The binder covered a surface of strands, loops and a short stretch of helix on its target, the S-adenosyl-l-methionine hydroxide adenosyltransferase C-terminal domain-containing protein. All structures and binding outcomes described here were computational predictions, not experimental measurements.

Target sequence: MSDIVKDYIYPITYISDCQDFNTQGRLKARVASYFPSSNVNFVGVSNDVEAAINLVDIVDAYDGQPGVILANVAPRHGKAKIKWENGTPFGHFKLGVLDIFTTIDGYTLSLLQKVLKHDIVVNVYDIPSVVPHMGLPEDVQERIINTQFRSLDYLPRLAAAIMAGKDLPITETFSAMPKMPHKVCWIDSFGNIKTNILPEEIDFKVGESRVLRVGDNKQFYLPCHNRLKDIPEKQVALTVGSSGYEDKRFVEIMQQGKSAVKRLAVKTGLTLEYIKE

Starting minibinder, 93 residues: GLSADEAEARREKLAILASIRKRAEALSERAERTLARLAHHRHHHHHHDDDDDDDGRRGSGGDALAEDADELEDIILMLLDLLRELAFTMRQP

Predicted starting complex, target first:
Amino acid sequence: MSDIVKDYIYPITYISDCQDFNTQGRLKARVASYFPSSNVNFVGVSNDVEAAINLVDIVDAYDGQPGVILANVAPRHGKAKIKWENGTPFGHFKLGVLDIFTTIDGYTLSLLQKVLKHDIVVNVYDIPSVVPHMGLPEDVQERIINTQFRSLDYLPRLAAAIMAGKDLPITETFSAMPKMPHKVCWIDSFGNIKTNILPEEIDFKVGESRVLRVGDNKQFYLPCHNRLKDIPEKQVALTVGSSGYEDKRFVEIMQQGKSAVKRLAVKTGLTLEYIKE
Amino acid sequence: GLSADEAEARREKLAILASIRKRAEALSERAERTLARLAHHRHHHHHHDDDDDDDGRRGSGGDALAEDADELEDIILMLLDLLRELAFTMRQP
Repeated sequence: MSDIVKDYIYPITYISDCQDFNTQGRLKARVASYFPSSNVNFVGVSNDVEAAINLVDIVDAYDGQPGVILANVAPRHGKAKIKWENGTPFGHFKLGVLDIFTTIDGYTLSLLQKVLKHDIVVNVYDIPSVVPHMGLPEDVQERIINTQFRSLDYLPRLAAAIMAGKDLPITETFSAMPKMPHKVCWIDSFGNIKTNILPEEIDFKVGESRVLRVGDNKQFYLPCHNRLKDIPEKQVALTVGSSGYEDKRFVEIMQQGKSAVKRLAVKTGLTLEYIKE
Repeated sequence: GLSADEAEARREKLAILASIRKRAEALSERAERTLARLAHHRHHHHHHDDDDDDDGRRGSGGDALAEDADELEDIILMLLDLLRELAFTMRQP
């Protein structure tokens, strides 16, 4: 019998790379069925780079209050099958009063690790090892183990079981998050470009300019400004944005009055390199 | 000759210069297409006496001109970006 966590009232956010409206609806409905007293939010991403910055921003948005975050993101070019026979496993860890349940491959946890003052250690709950311990009928166990839709059939059940206090076997621990190079991480609806660059990493100084190389063959000479409203009309600039956690806030590329992403012709996943003069 | 590190730095610089040239050529082609559309709109407005904007089927002509003007401005701003990139790239070792 699946766990129903009636007493959990805190908000739940699901970050997923399966973005179509049918999938979004199914994921939200499944989570809500296990957590009937909670509000369920959805964040659609296209890859693990986007997932990494959205995870940081969602953690920040909770403002130290309780909640559950689910993340199911597969790296496009990951080698999870070399490391794990059944694809990337799922894990759980606590961050203060937050419970985070996530796939562990790729960059999804890399930026959260970068901005935290302590090491993340993830308890891994791999599907074939854990599902027999969930107290489910044998035919239901078989369906979960063989599913093509783990983000629907497993991750919400795992979260519900753990939050209900069920004692599930930990398959292993994981703390080997890769370091994420500087990248274009997210493009918002205004065309502003979020990066994973901390200001100290480019010696950010208002009134000075910095050169960022994008990929192998483009460079942009960008002035530093304190905030968007200080940027002259139609100028593209570096500013310290709101994305991040506590005192660790990432640099953004913005254009006053126009789309920065259109002007730079960039997309998420591209590598950024700071070029000193 | 050059050391291996110096040869790599030179290859990177030349790759960036080639990219600047390619992007400048692409922007020049965009500008030509945009100017042609702007000239076509002006020709049609000056030589046609029938302006049907009072019968409720209006708006498309004005919107197209504003879009083309915005496109040309974007092209100019991107060309200025390329000039700044060129200047910096030429200063690199």

The binder's first helix lay against target R213 and N217 through Q219. Its second helix ran from a basic patch, target K234, K258, K262 and R263, toward target V211 and Q219. Every substitution was made in the binder and compared with the parent sequence, the best design up to that round.

## Round 1: R23E+D70Q+E85V

In the parent sequence, R23 hydrogen-bonded to the backbone of target N217 and rested against K218, D70 grazed target K258, and E85 hydrogen-bonded to the backbone of target Q219. The combination was strongly disfavored by the calculation. E23 held no stable contact, Q70 only brushed target K234 and K258, and V85 lay against target Q219, F220 and Y221. The lost backbone hydrogen bonds may have contributed, as may the lost bond from binder Q92 to target Q219.

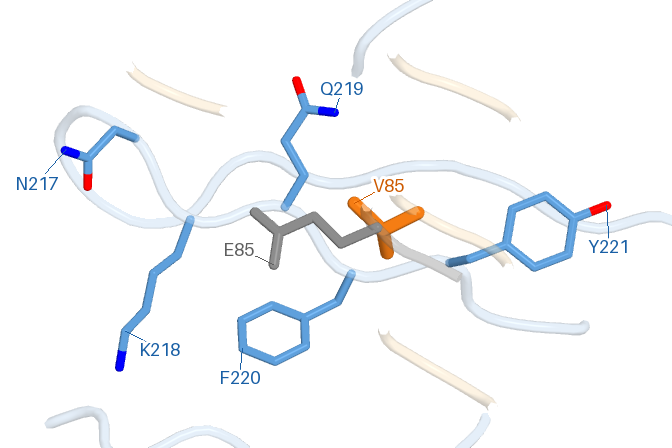
E85V beside target N217 through Y221, with the old side chain gray, the new one orange and target residues blue. Each close-up shows one of several predicted models, with close polar atoms joined by dashes; the text goes by what most predictions agree on, which may be fewer bonds.

## Round 2: E12T

E12, in the first helix, formed a salt bridge with target R213. Threonine there left the calculated result essentially unchanged, and the parent sequence was kept. T12 still touched R213, suggesting that the charge pairing added little.

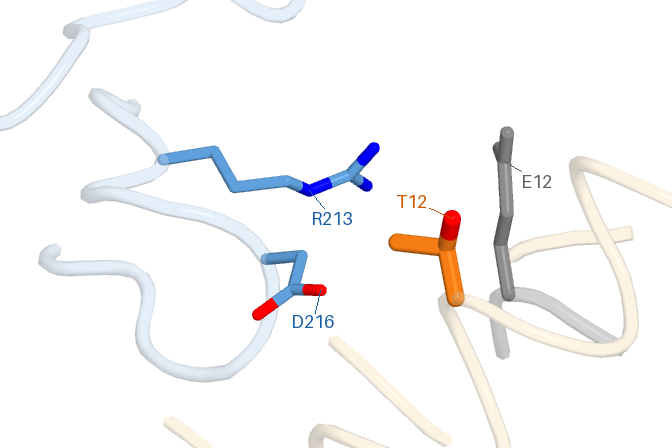
E12T near target R213 and D216.

## Round 3: R23K

Lysine replaced the arginine that reached target N217 and K218. The variant underperformed by a wide margin in silico and could not be placed reliably on the target. Positive charge alone was apparently insufficient; arginine's longer reach and flat, hydrogen-bond-donating guanidinium group may have mattered.

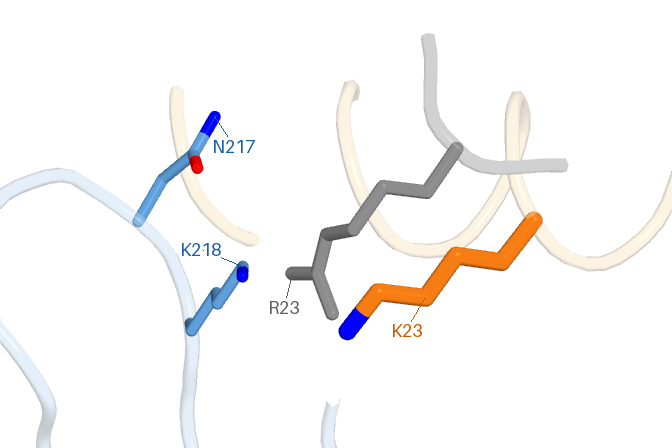
R23K near target N217 and K218.

## Round 4: A15T+R23W+D74G

A15 skimmed target N217, R23 bonded to that residue's backbone, and D74, in the second helix, formed salt bridges with target K258 and K262. The calculation heavily disfavored this set, leaving the binding mode uncertain. Loss of the arginine, loss of the acid and a helix-weakening glycine were all plausible causes.

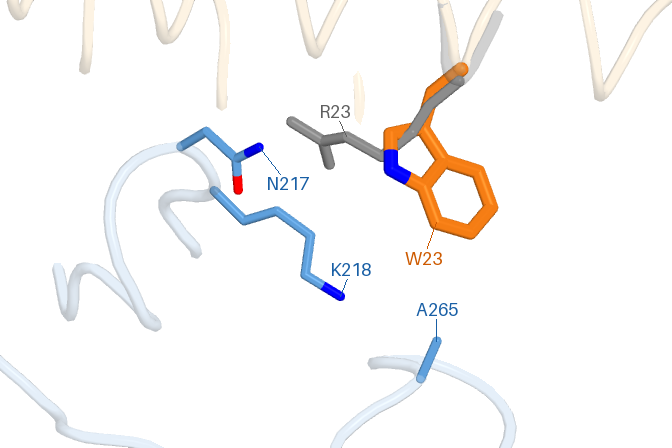
R23W laid onto the parent sequence's pose, near target N217, K218 and A265.

## Round 5: S19L+D81E+F88M

S19 hydrogen-bonded to the backbone of target N217, D81 paired with target R263, and F88 lay across target V211, Q219, I275 and E277. The variant fell far behind in silico, with no dependable model of the complex. Leucine lacked serine's hydroxyl and glutamate lengthened the acid, but no single cause could be identified.

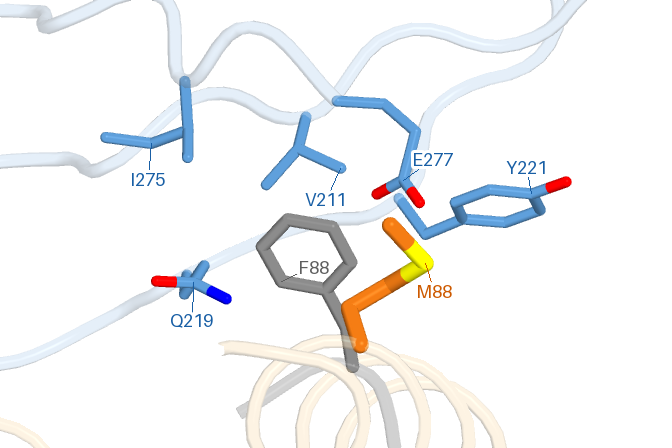
F88M among target V211, Q219, Y221, I275 and E277.

## Round 6: R23W+D81P+Q92M

These substitutions replaced R23 at target N217, D81 at target R263, and Q92, a loop residue hydrogen-bonded to target Q219. Together they were sharply disfavored by the calculation, and no trustworthy arrangement emerged. Each removed a polar contact group, and proline may also have distorted the second helix.

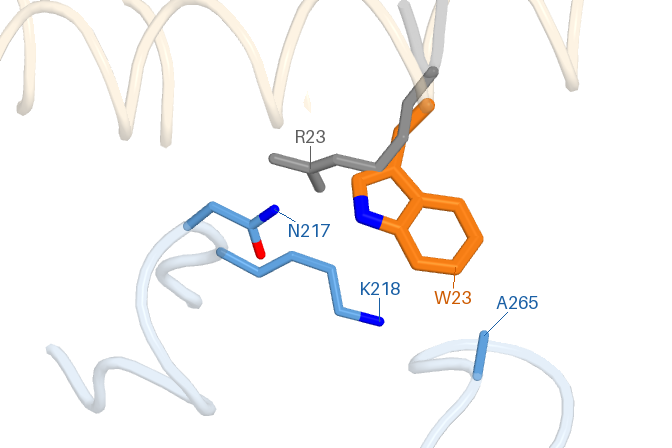
R23W superimposed on the parent sequence's pose, with target N217, K218 and A265.

## Round 7: E85Q

E85 lay against target Q219 and bonded to its backbone. Its amide counterpart underperformed in silico. Q85 hydrogen-bonded to the backbones of target N217 and Q219, and binder D81 gained contact with target F220, but binder I16 lost its hold on target R213, N217 and Q219. The new contacts seemingly came at the expense of the first helix's fit.

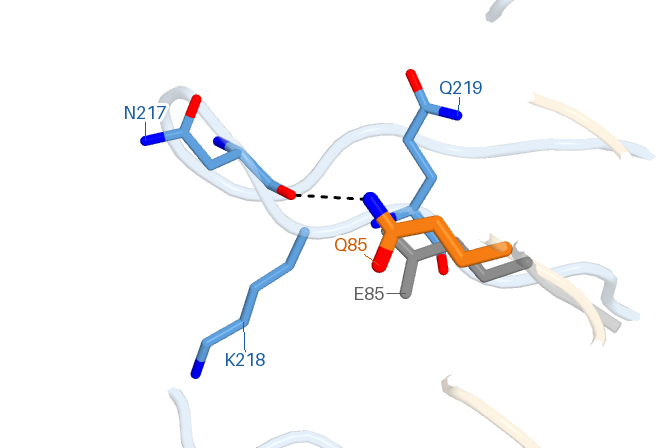
E85Q beside target N217, K218 and Q219.

## Round 8: I16L+D81A+R91H

I16 nestled against target R213, N217 and Q219, D81 paired with target R263, and R91 lightly touched target E277. The calculation disfavored the trio by a large margin and gave no credible pose. Removing the acid facing R263 was a reasonable suspect, although it was not tested alone.

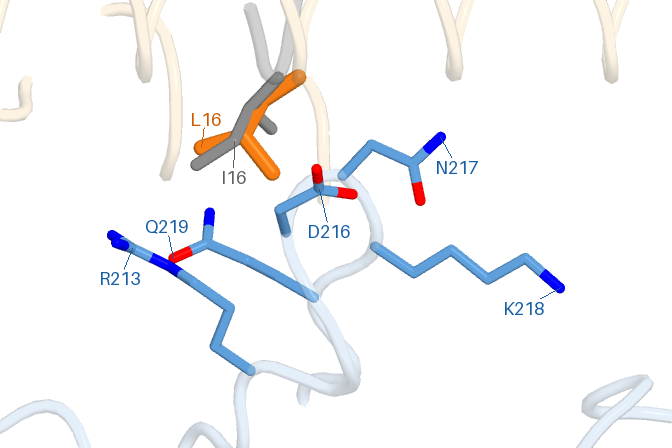
I16L against target R213 and D216 through Q219.

## Round 9: F88L

F88, near the end of the second helix, spanned target V211, Q219, I275 and E277. Leucine was favored by the calculation, and this variant became the parent sequence. L88 retained only the V211 and Q219 contacts, while binder Q92 gained a hydrogen bond to target R213 and binder E12 came near the like-charged target E273. The smaller hydrophobic side chain may have let the helix end settle more comfortably.

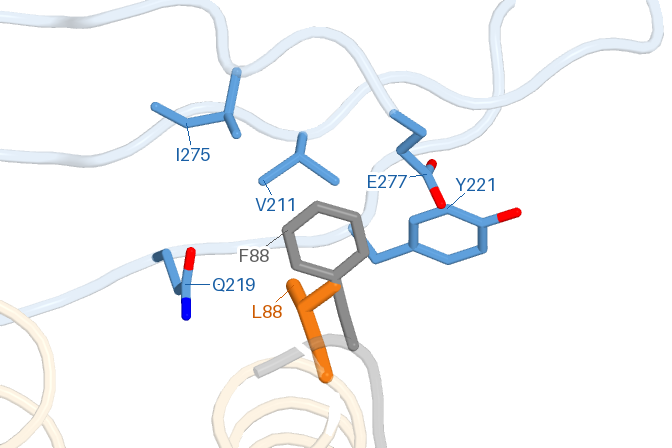
F88L among target V211, Q219, Y221, I275 and E277.

## Round 10: I16F+L88Y+Q92M

I16 contacted target R213, N217 and Q219, L88 rested on target V211 and Q219, and Q92 bonded to target R213 and Q219. The variant underperformed the new parent sequence in silico. F16 extended to target D216 and K218 and Y88 kept leucine's partners, but M92 made only glancing contact, and a salt bridge from binder R91 to target E277 disappeared. Added bulk apparently did not compensate for the lost polar interactions.

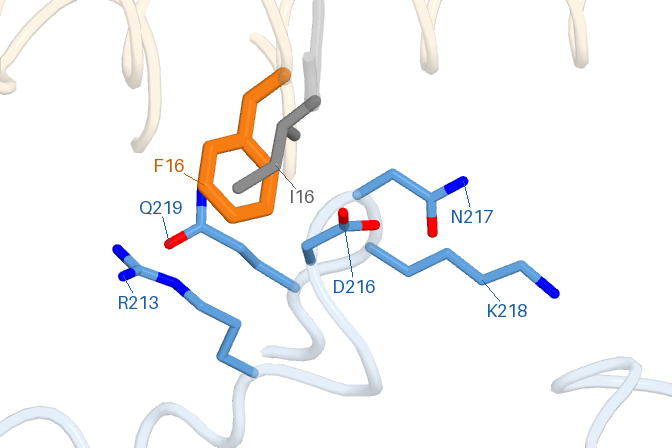
I16F against target R213 and D216 through Q219.

## Round 11: S19N

S19 touched target N217 and bonded to its backbone. Asparagine was neither favored nor disfavored by the calculation, so serine stayed. N19 remained against N217, although neither it nor binder R23 now bonded to that backbone. Those bonds therefore seemed dispensable here, and R23's bond alone could not explain the sensitivity of position 23.

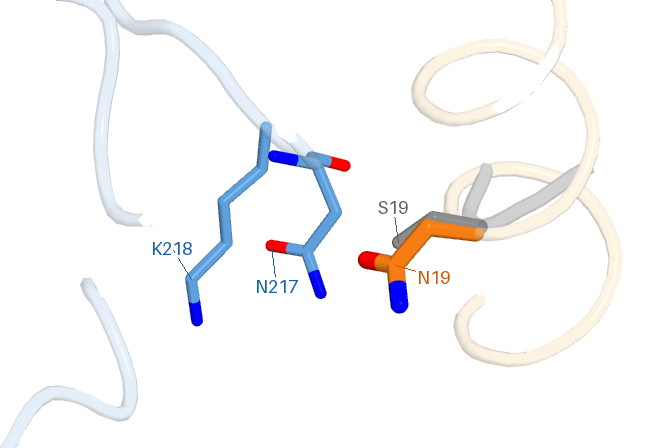
S19N near target N217 and K218.

## Round 12: Q92T

Q92 hydrogen-bonded to target R213 and Q219. The calculation disfavored threonine in its place. T92 merely brushed target E277, and binder R91 lost its salt bridge to that residue. Threonine was probably too short to reach glutamine's partners.

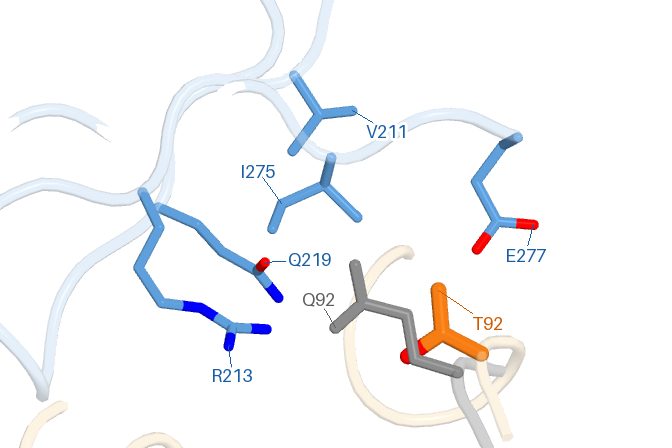
Q92T with target V211, R213, Q219, I275 and E277.

## Round 13: R23H+L77I+L88I

R23 met target N217 and K218, L77 sat among target K234, K258 and R263, and L88 covered target V211 and Q219. This combination underperformed severely in silico, and its placement was unresolved. Losing R23 might have sufficed, given round 3, so the isoleucines could not be judged separately.

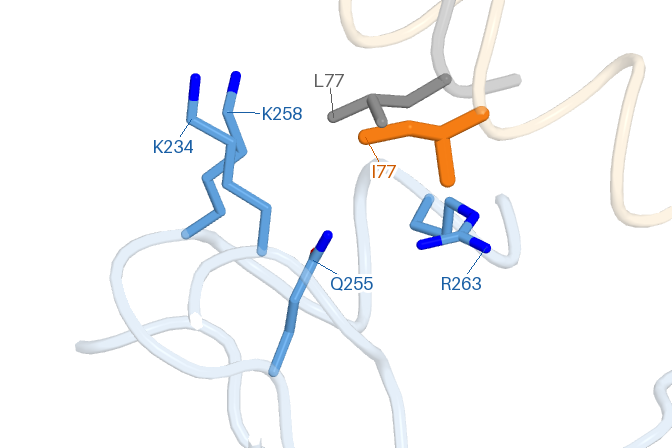
L77I among target K234, Q255, K258 and R263.

## Round 14: R23E+L77D+Q92N

R23 again faced target N217 and K218, L77 the basic patch, and Q92 target R213 and Q219. The set was strongly disfavored by the calculation and yielded no reliable complex. Aspartate offered charge complementarity but gave up leucine's nonpolar contact, and its effect was confounded by changes at two positions already found sensitive.

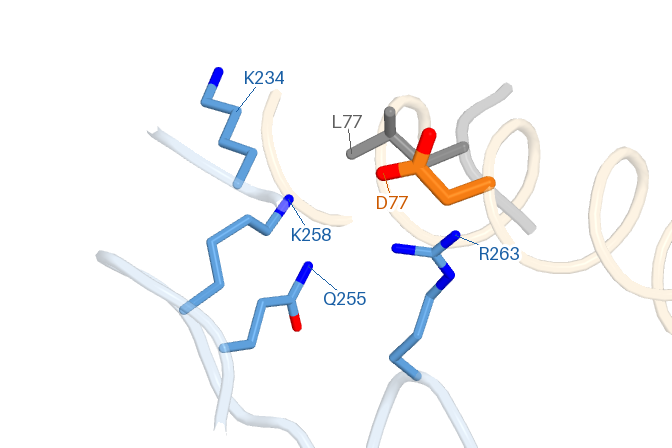
L77D among target K234, Q255, K258 and R263.

## Round 15: E12T+A15R+I16L

E12 paired with target R213 but lay near target E273, A15 grazed target D216 and N217, and I16 contacted target R213, N217 and Q219. The variant outperformed the parent sequence in silico and replaced it. T12 only skimmed R213, R15 lay against D216 and hydrogen-bonded to its backbone, and L16 added target K218 to isoleucine's partners. Relief of charge repulsion, the new bond and broader packing could each have helped; none was isolated in this background.

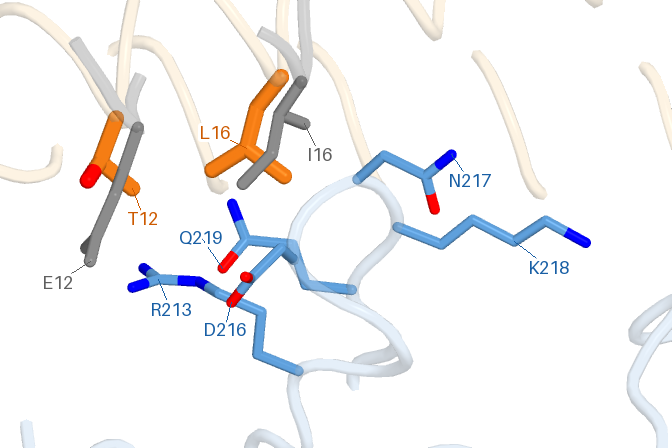
I16L and E12T beside target R213 and D216 through Q219.

## The final design and the target's preferences

The best design carried E12T+A15R+I16L+F88L. It outperformed the starting design in silico, and its interface was predicted with confidence.

Final sequence: GLSADEAEARRTKLRLLASIRKRAEALSERAERTLARLAHHRHHHHHHDDDDDDDGRRGSGGDALAEDADELEDIILMLLDLLRELALTMRQP

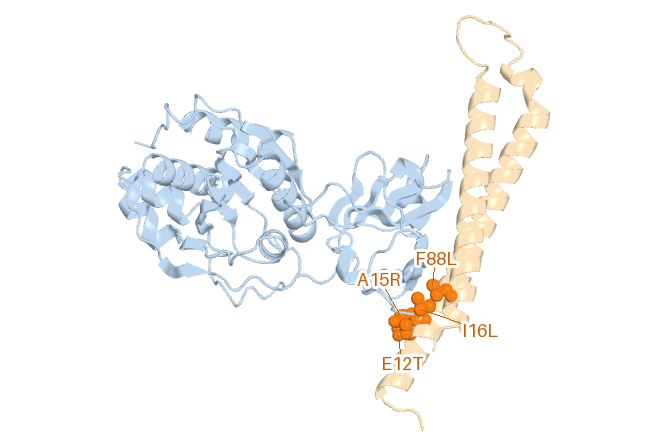
The final complex, with the target pale blue, the binder pale orange and side chains that differ from the start as orange spheres.

Along target D216 through Q219, the predictions favored binder arginine at 23, where even lysine was poorly tolerated, and glutamate over glutamine at 85. They also favored arginine at 15, leucine at 16 and threonine at 12, though only as a group. Position 19 accepted either serine or asparagine.

Against target V211 and Q219, the predictions preferred leucine to phenylalanine at binder position 88, with glutamine at 92 reaching target R213 and Q219. At the basic patch, the modelled interface rested on the binder's acidic E73, D74 and D81 around the hydrophobic L77 and M78, although none of these was varied alone. Overall, the predictions argued against replacing R23, neutralizing E85, shortening Q92, or accepting extra contacts in one place at the cost of established ones elsewhere.